Substitutions in a nanobody designed against ThiS

The target was ThiS, a small bacterial sulfur carrier protein involved in thiamine biosynthesis. The site was a largely hydrophobic patch formed by strands and neighboring loops, and the binder was a nanobody of 121 residues.

Target sequence: MPTATIKLYSVLAQHLPPGAEKNTAPLQIDAATTVGGLIGSLNLPPQHCHLVLLNGVFVPPDARGSTPVRDGDALAIWPPVAGG

Starting nanobody: QVQLVESGGGMVQPGGSLRLSCAASGFTLYNYIMSWVRRAPGKGPEWVSTIFPGSDYKSYADSVKGRFTISRDNAKNTLYLQMNSLKPEDTALYYCARIEPTEEGLLYYHWGQGTQVTVSS

A model of the two together, with the target as the first chain:
């Protein structure tokens, strides 16, 4: 099964799927899965998806809907610094 | 060693413009999340703008959108904030900051001493 690693930090950690350890969980994906698709399916508030890294590379908001997530990828998401 | 030095502040009338500079040493600006943050008298820090590593993607607080522009000059390793249509509410001490992604969240890793902007008649 194609699988990506999702890492959610700070307040976003409450959205981790079952089986998470600390800030990290595996997530099943398919050929159509995008960064924006995962954000939506995990019910992440878009305003809290501030820093989004796919394999350490920043994915800007306008690219998220078209950036594929593939087997073995790591997707890490941070909310904004508190107060700004 | 990491240093950030802000400059370019001053006194200006409402509607005026200023350009702030932040000279960085000890690291390459292009590789880091860099932000402008301001602290008005009697208030806590307020995020103003961020430029993201490896890209030209920029974000702004609602209160400054359309008036302020963040940029960087990679050859000079310097971050800028162009401030237009200044209002008295923009009066604050302005800092540039390097942001670090950690397991605890995004943290302000280092910032300079700040540069004062005063907007008054």
């Amino acid at each position: 099964m194609p699988t990506a690693t999702i890492k959610l930090y700070s307040v976003l950690a409450q959205h981790l799927p079952p089986g998470a350890e600390k800030n990290t969980a595996p997530l099943q994906i398919d050929a159509a899965t995008t960064v924006g698709g995962l954000i939506g399916s995990l019910n992440l508030p878009p305003q809290h998806c501030h820093l989004v890294l796919l394999n350490g590379v920043f994915v800007p908001p306008d690219a998220r809907g078209s950036t594929p997530v593939r087997d073995g990828d790591a997707l890490a998401i941070w909310p904004p610094v508190a107060g700004g | 060693q990491v240093q950030l030095v802000e400059s370019g502040g001053g006194m200006v009338q409402p509607g005026g413009s200023l350009r702030l500079s932040c000279a960085a040493s000890g690291f390459t600006l292009y590789n880091y999340i860099m932000s402008w943050v301001r602290r008005a008298p009697g208030k806590g820090p307020e995020w103003v703008s961020t430029i993201f590593p490896g890209s030209d993607y920029k974000s702004y607080a609602d209160s400054v959108k359309g008036r302020f522009t963040i940029s960087r000059d990679n050859a000079k390793n310097t971050l800028y904030l162009q401030m237009n249509s200044l209002k008295p509410e923009d009066t604050a001490l302005y800092y540039c900051a390097r942001i670090e992604p950690t397991e605890e969240g995004l943290l302000y890793y280092h910032w300079g001493q700040g540069t004062q902007v005063t907007v008054s008649s």

All structures and all effects of sequence changes were inferred from computer predictions, and none was measured. Residues are numbered sequentially along each chain rather than by an antibody scheme.

The target's strands contributed Tyr9, His50, Leu51 and Trp78 to the site, its loops added Lys22, Phe58, Pro60, Val81 and Gly84, and a helix supplied Pro61. The nanobody met these mainly with its second and third binding loops, CDR2 and CDR3. In each round, a variant was made from the best design so far and compared with it.

Round 1 tried Phe52Leu in CDR2, where the phenylalanine lay against the target's His50, Leu51 and Phe58. In the prediction, the substitution rendered the binder far less sticky toward the target. No reliable pose emerged, and Phe52 stayed. Leucine is also hydrophobic, but it probably could not replace a broad, flat ring against the target's aromatic side chains.

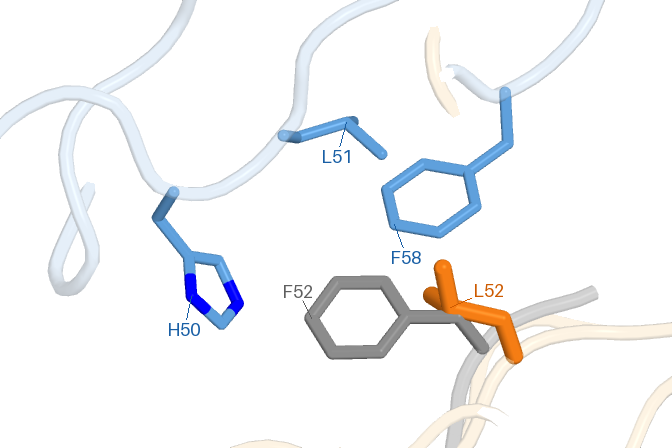
Phe52Leu, with the old side chain in gray, the new one in orange and the target's His50, Leu51 and Phe58 in blue. The close-ups each come from a single predicted structure, whose polar contacts are dashed; the description keeps to bonds found in a majority of the models.

Round 2 made Tyr108Leu in CDR3, replacing a tyrosine that rested on the target's Val81. Predicted binding dropped, and the tyrosine was kept. The variant could not be placed on the target with confidence. Leucine would ordinarily be a reasonable partner for valine, so the reach or shape of the ring may have mattered.

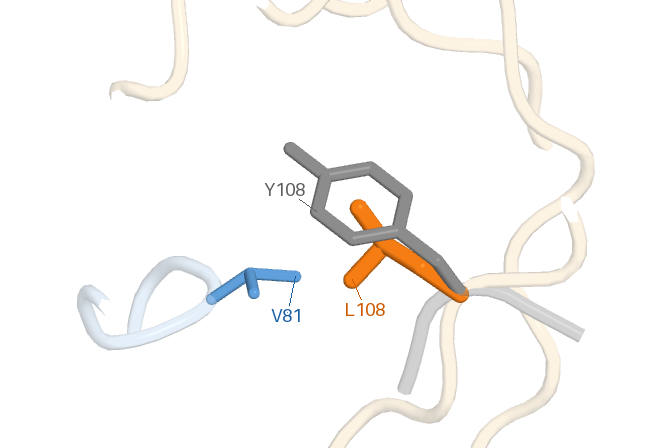
Tyr108Leu beside the target's Val81.

Round 3 turned to CDR1 with Ile33Leu, at a residue touching the target's Leu51. The computed verdict on binding was favorable, and this became the best design so far. Leu33 still touched Leu51, while the binder's Pro53 gained a contact with that same residue and its Ser55 met the target's Phe58. Moving the side chain's branch point away from the backbone may have let the neighboring CDR2 settle closer.

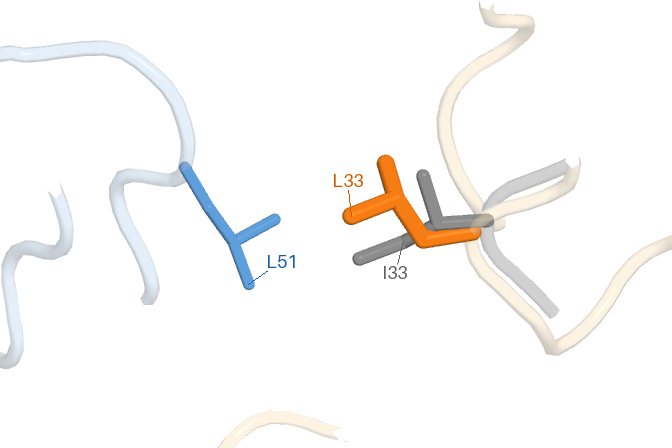
Ile33Leu beside the target's Leu51.

Round 4, with Leu33 carried forward, tested Tyr108Lys at the contact with the target's Val81. With this substitution, the target was expected to be held far more weakly, so it was set aside. There was no trustworthy pose to inspect, but a flexible, charged side chain was probably a poor cover for a nonpolar valine.

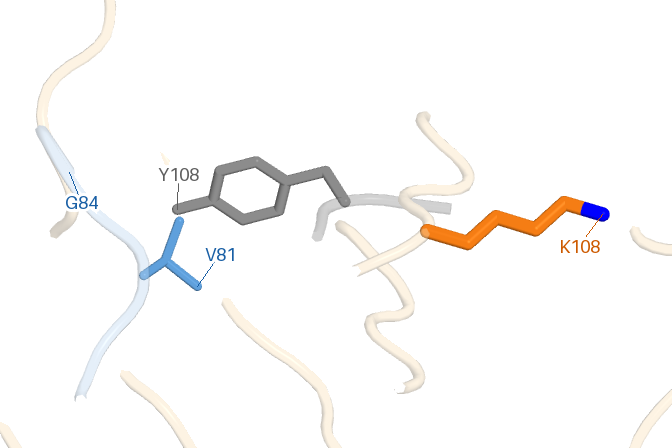
Tyr108Lys laid onto the earlier design's pose, with the target's Val81 and Gly84.

Round 5 made Glu100Asp at a CDR3 position with no consistent target contact. The prediction was that binding would be more or less untouched, and the best design so far kept Glu100. Aspartate made no steady contact either. Shortening such a side chain while preserving its charge presumably changed little that the target could sense.

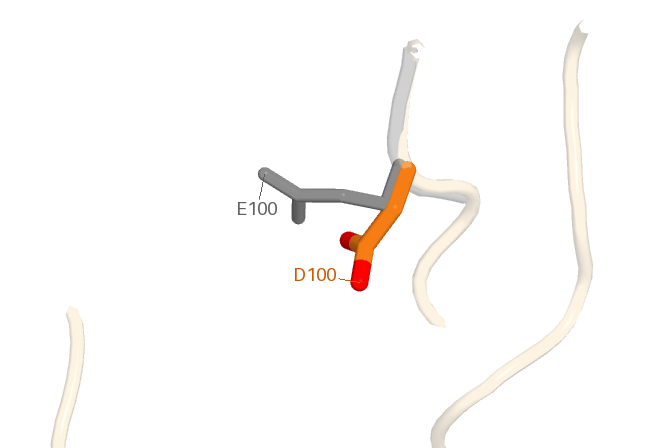
Glu100Asp, with no target residue near enough to be drawn.

Round 6 tried Tyr57Val in CDR2, where the tyrosine lay across the target's Phe58, Pro60 and Pro61. The modelled binder became far less sticky, and the substitution was dropped. Its position on the target was uncertain. Aromatic rings stack well against prolines, and a short, branched valine probably could not span this surface.

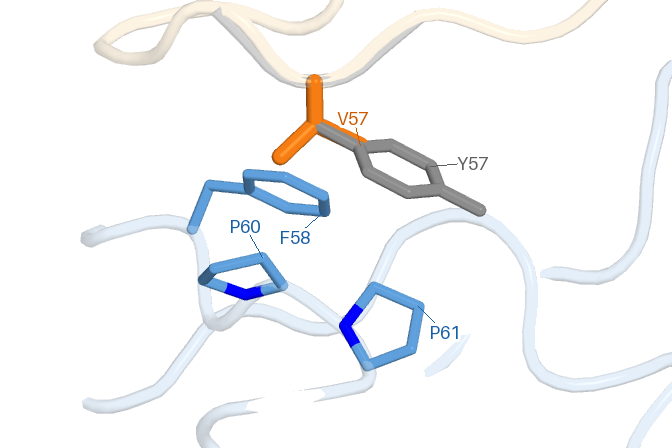
Tyr57Val laid onto the earlier design's pose, with the target's Phe58, Pro60 and Pro61.

Round 7 combined Tyr57Ala + Thr102Asn + Tyr108Val. The tyrosines had covered the target's proline patch and Val81, respectively, while Thr102 in CDR3 had made a backbone hydrogen bond to the target's Trp78. Predicted binding fell steeply, no dependable pose remained, and none of the substitutions was kept. Losing both rings was a plausible cause, although the separate effects, including that of Asn102, could not be untangled.

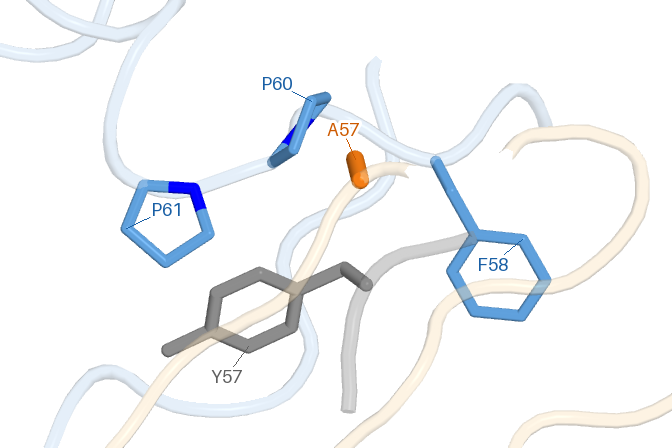
Tyr57Ala with the target's Phe58, Pro60 and Pro61.

Round 8 tested Ser55Ile in CDR2, where the serine touched the target's Phe58. Its effect on binding was computed to be unfavorable, and Ser55 stayed. Isoleucine retained that contact and also reached the target's Pro60, so the contacts alone did not explain the result. A bulky, branched residue may have strained a turn that suited serine.

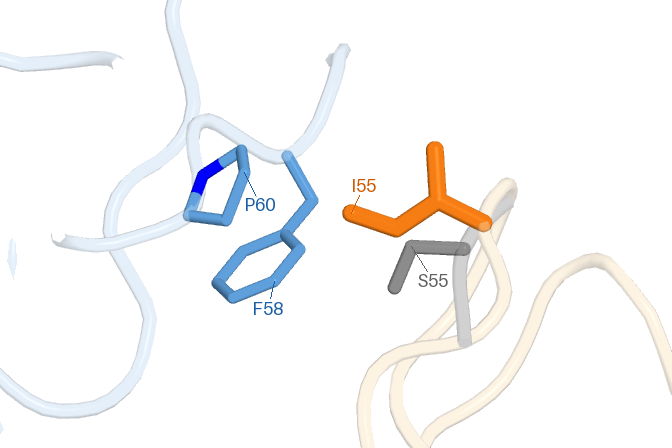
Ser55Ile with the target's Phe58 and Pro60.

Round 9 made Tyr57Arg, again replacing the ring on the target's Phe58, Pro60 and Pro61. Had it been adopted, the predicted hold on the target would have been far weaker. The complex was too uncertain to assign new contacts. Arginine has ample length, which suggested that reach could not stand in for an uncharged aromatic face.

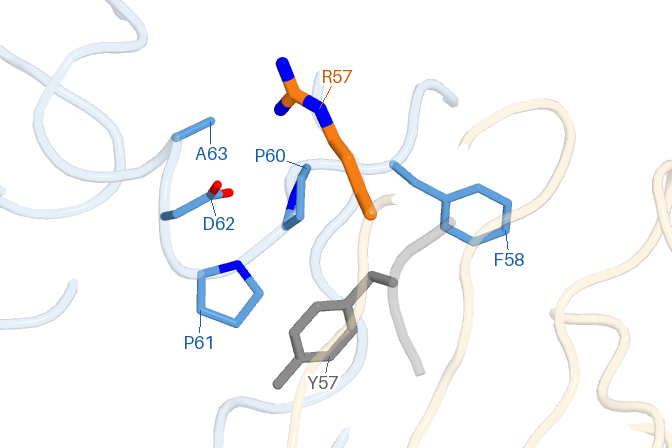
Tyr57Arg with the target's Phe58, Pro60, Pro61, Asp62 and Ala63.

Round 10 tried Leu106Met in CDR3, where the leucine nestled among the target's Leu51, Trp78 and Val81. Binding was predicted to be severely compromised, and Leu106 was retained. No convincing bound arrangement was found. Methionine is similarly nonpolar but longer and more flexible, so this hollow may have depended on leucine's compact, forked shape.

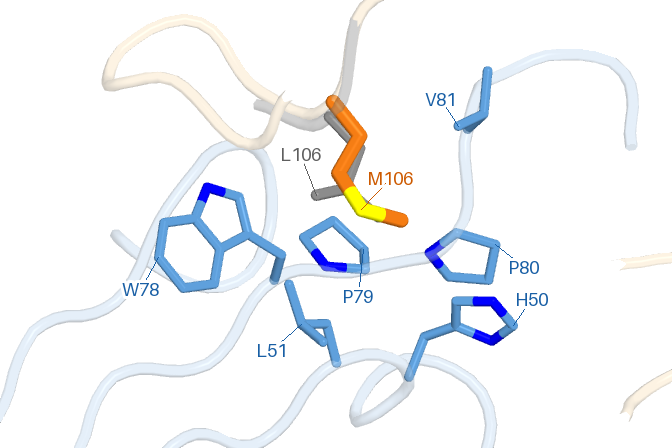
Leu106Met with the target's His50, Leu51, Trp78, Pro79, Pro80 and Val81.

Round 11 made Phe52Tyr, adding a hydroxyl to the ring that met the target's His50, Leu51 and Phe58. This left the modelled binder less sticky, and it was not carried forward. Tyr52 formed a hydrogen bond to His50 and still lay against both His50 and Phe58, but it no longer touched Leu51, and the binder's Ser55 lost its contact with Phe58. Accommodating the hydroxyl may have shifted the ring at the expense of packing. The penalty was smaller than with leucine, consistent with a preference for an aromatic residue.

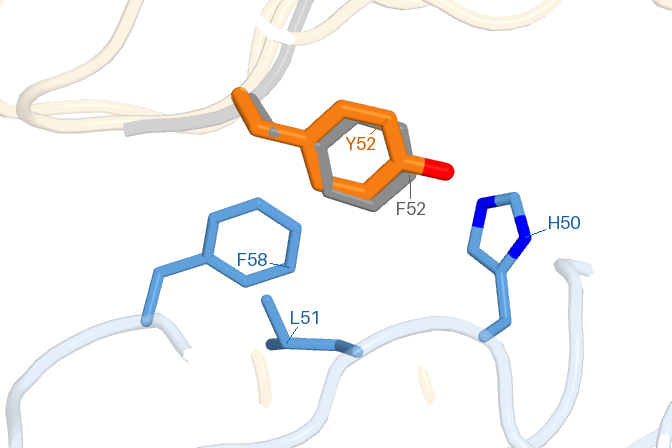
Phe52Tyr with the target's His50, Leu51 and Phe58.

Round 12 tested Ser59Tyr at a CDR2 serine that only grazed the target's His50. Computed binding dropped sharply, and the serine stayed. The variant had no well-defined pose. A light contact does not always mean spare room, and the much larger tyrosine may have crowded the interface.

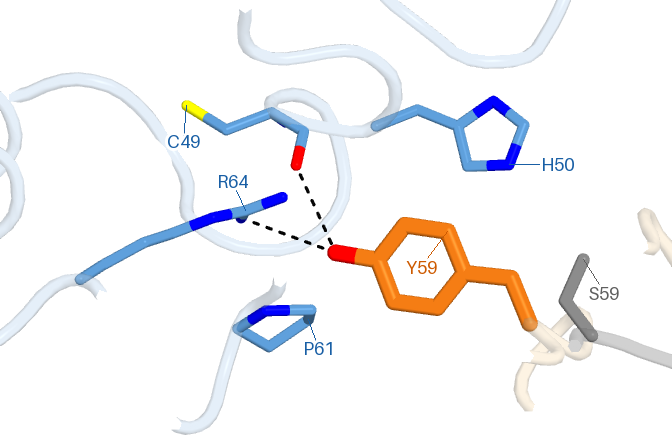
Ser59Tyr with the target's Cys49, His50, Pro61 and Arg64.

Round 13 tried Tyr57Asn at the contact with the target's Phe58, Pro60 and Pro61. The call on predicted binding was strongly unfavorable, and Tyr57 remained. New contacts could not be read reliably. A small polar amide had fared like valine and arginine, and the simplest shared explanation was the missing aromatic ring.

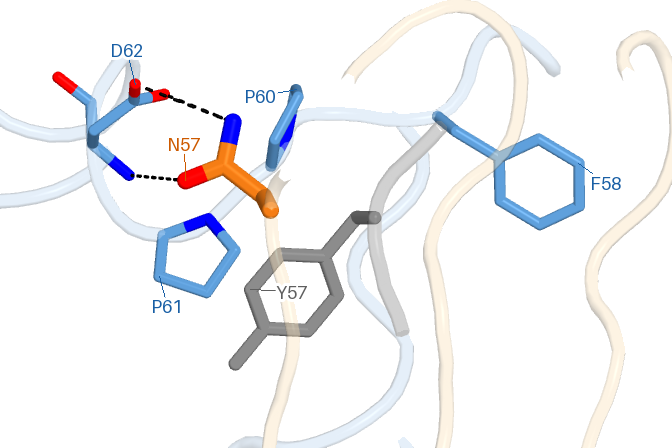
Tyr57Asn with the target's Phe58, Pro60, Pro61 and Asp62.

Round 14 made Tyr108Thr, at the residue covering the target's Val81. The variant was expected to hold the target far more weakly and was discarded. It yielded no credible pose. Threonine offers a hydroxyl on a much shorter side chain, and together with lysine and the less damaging leucine, it suggested that this position needed a large nonpolar surface.

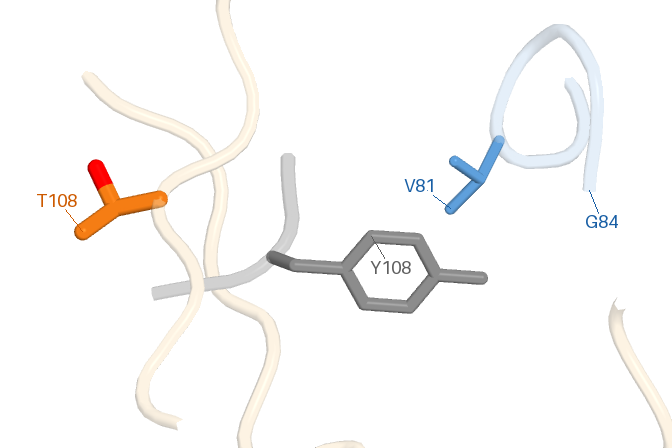
Tyr108Thr laid onto the earlier design's pose, with the target's Val81 and Gly84.

Round 15 combined Lys58Ala + Glu100Asp + Leu107Ile, the first in the binder's CDR2 and the others in CDR3. None of the old residues had a steady target contact. Binding was predicted to be improved, and all three entered the best design so far. The new residues made no steady contacts either, and the binder's Ser55 lost touch with the target's Phe58, so the contacts did not account for the gain. An indirect effect on loop shape was possible. Glu100Asp alone had been about neutral, but no single substitution could be credited.

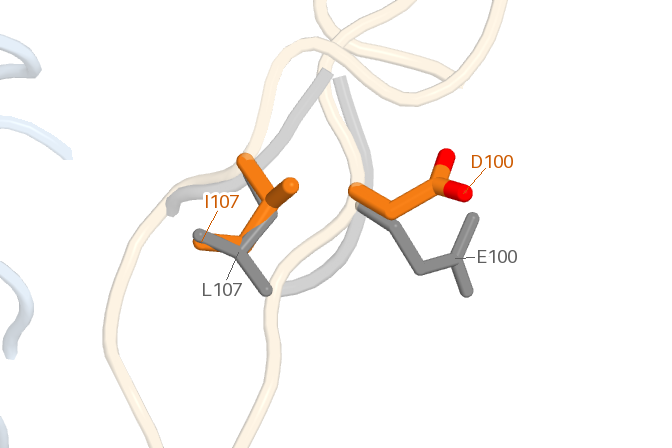
Leu107Ile + Glu100Asp, with no target residue near enough to be drawn.

Round 16 combined Tyr57Gly + Ser59Phe + Tyr108Phe. The old residues had, in turn, covered the target's Phe58 and nearby prolines, brushed its His50 and rested on its Val81. Together the substitutions rendered the binder far less sticky in the prediction, with no reliable pose, and none was kept. Removing the ring at binder position 57 and adding one at 59 both echoed earlier losses. Whether Phe108 alone would have been tolerated remained unknown.

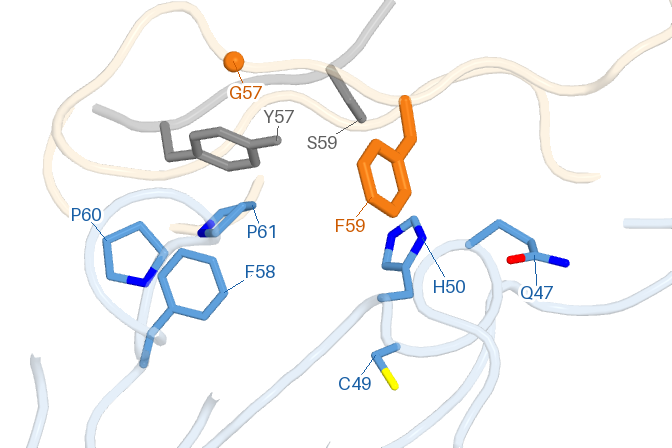
Ser59Phe + Tyr57Gly with the target's Gln47, Cys49, His50, Phe58, Pro60 and Pro61.

Round 17 tried Thr50Gln in CDR2, where the threonine scarcely reached the target's last residue, Gly84. Predicted binding rose, making this the best design so far. The binder's Gln50 formed hydrogen bonds to the target's His50 and to the backbone of Gly84, while the binder's Leu33 lost contact with the target's Leu51. The longer side chain probably brought its amide within reach of polar partners, outweighing the lost packing.

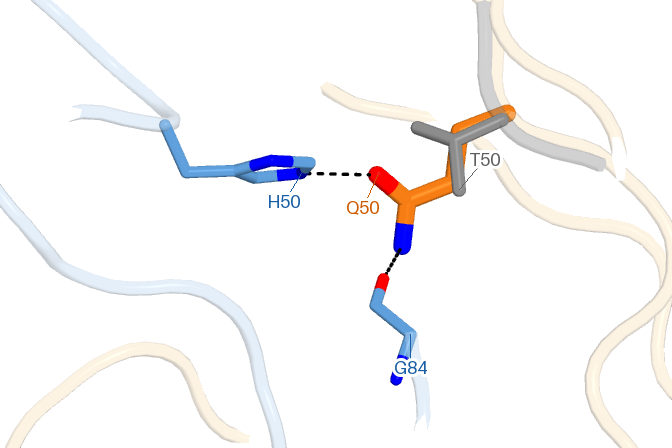
Thr50Gln with the target's His50 and Gly84.

Round 18 made Tyr109Ser at a CDR3 position with no persistent target contact. The computed effect on binding was favorable, and the substitution was kept. Ser109 had no steady contact of its own, but the binder's Ile99 regained a contact with the target's Val81 that had also been present at the start. Removing a bulky side chain may have allowed CDR3 to sit differently.

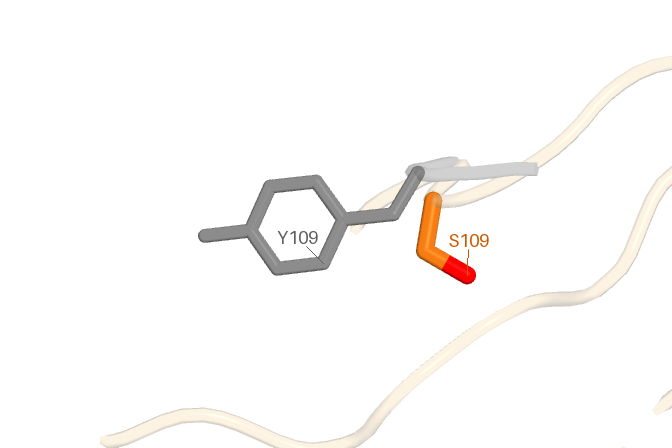
Tyr109Ser, with no target residue near enough to be drawn.

The best design overall was the one from round 18. It carried Ile33Leu + Thr50Gln + Lys58Ala + Glu100Asp + Leu107Ile + Tyr109Ser, ranked far above the starting nanobody and had a confidently predicted interface.

Final nanobody: QVQLVESGGGMVQPGGSLRLSCAASGFTLYNYLMSWVRRAPGKGPEWVSQIFPGSDYASYADSVKGRFTISRDNAKNTLYLQMNSLKPEDTALYYCARIDPTEEGLIYSHWGQGTQVTVSS

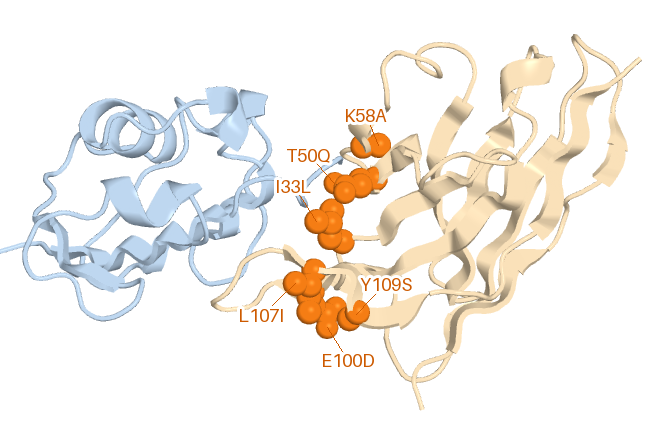
The whole final complex, with the target in pale blue, the binder in pale orange and the side chains that differ from the start as orange spheres.

The predictions favored a binder that covered the nonpolar surface of ThiS with closely fitted side chains. In CDR2, that meant phenylalanine at 52 against the target's His50 and Phe58, tyrosine at 57 across its Phe58, Pro60 and Pro61, and Pro53 on its Leu51. Glutamine at 50 supplied a polar partner for the target's His50, a hydrogen bond that persisted in the final complex although the one to Gly84 did not.

In CDR3, they favored leucine at 106 among the target's Leu51, Trp78 and Val81, and tyrosine at 108 on Val81. The binder's Ile99, Pro101 and Glu103 added packing against the target's Val81, its Leu51 and Trp78, and its Tyr9, respectively, while Thr102 kept its backbone hydrogen bond to Trp78. Like Pro53, these four were never varied alone, so their side chain preferences remained open.

The changes to avoid, according to the predictions, were replacing the rings at binder positions 52, 57 or 108 with nonaromatic residues, adding bulk at the serines at 55 and 59, and even the seemingly mild Phe52Tyr and Leu106Met. Predicted binding improved when the central hydrophobic contacts were preserved and the residues around them were adjusted.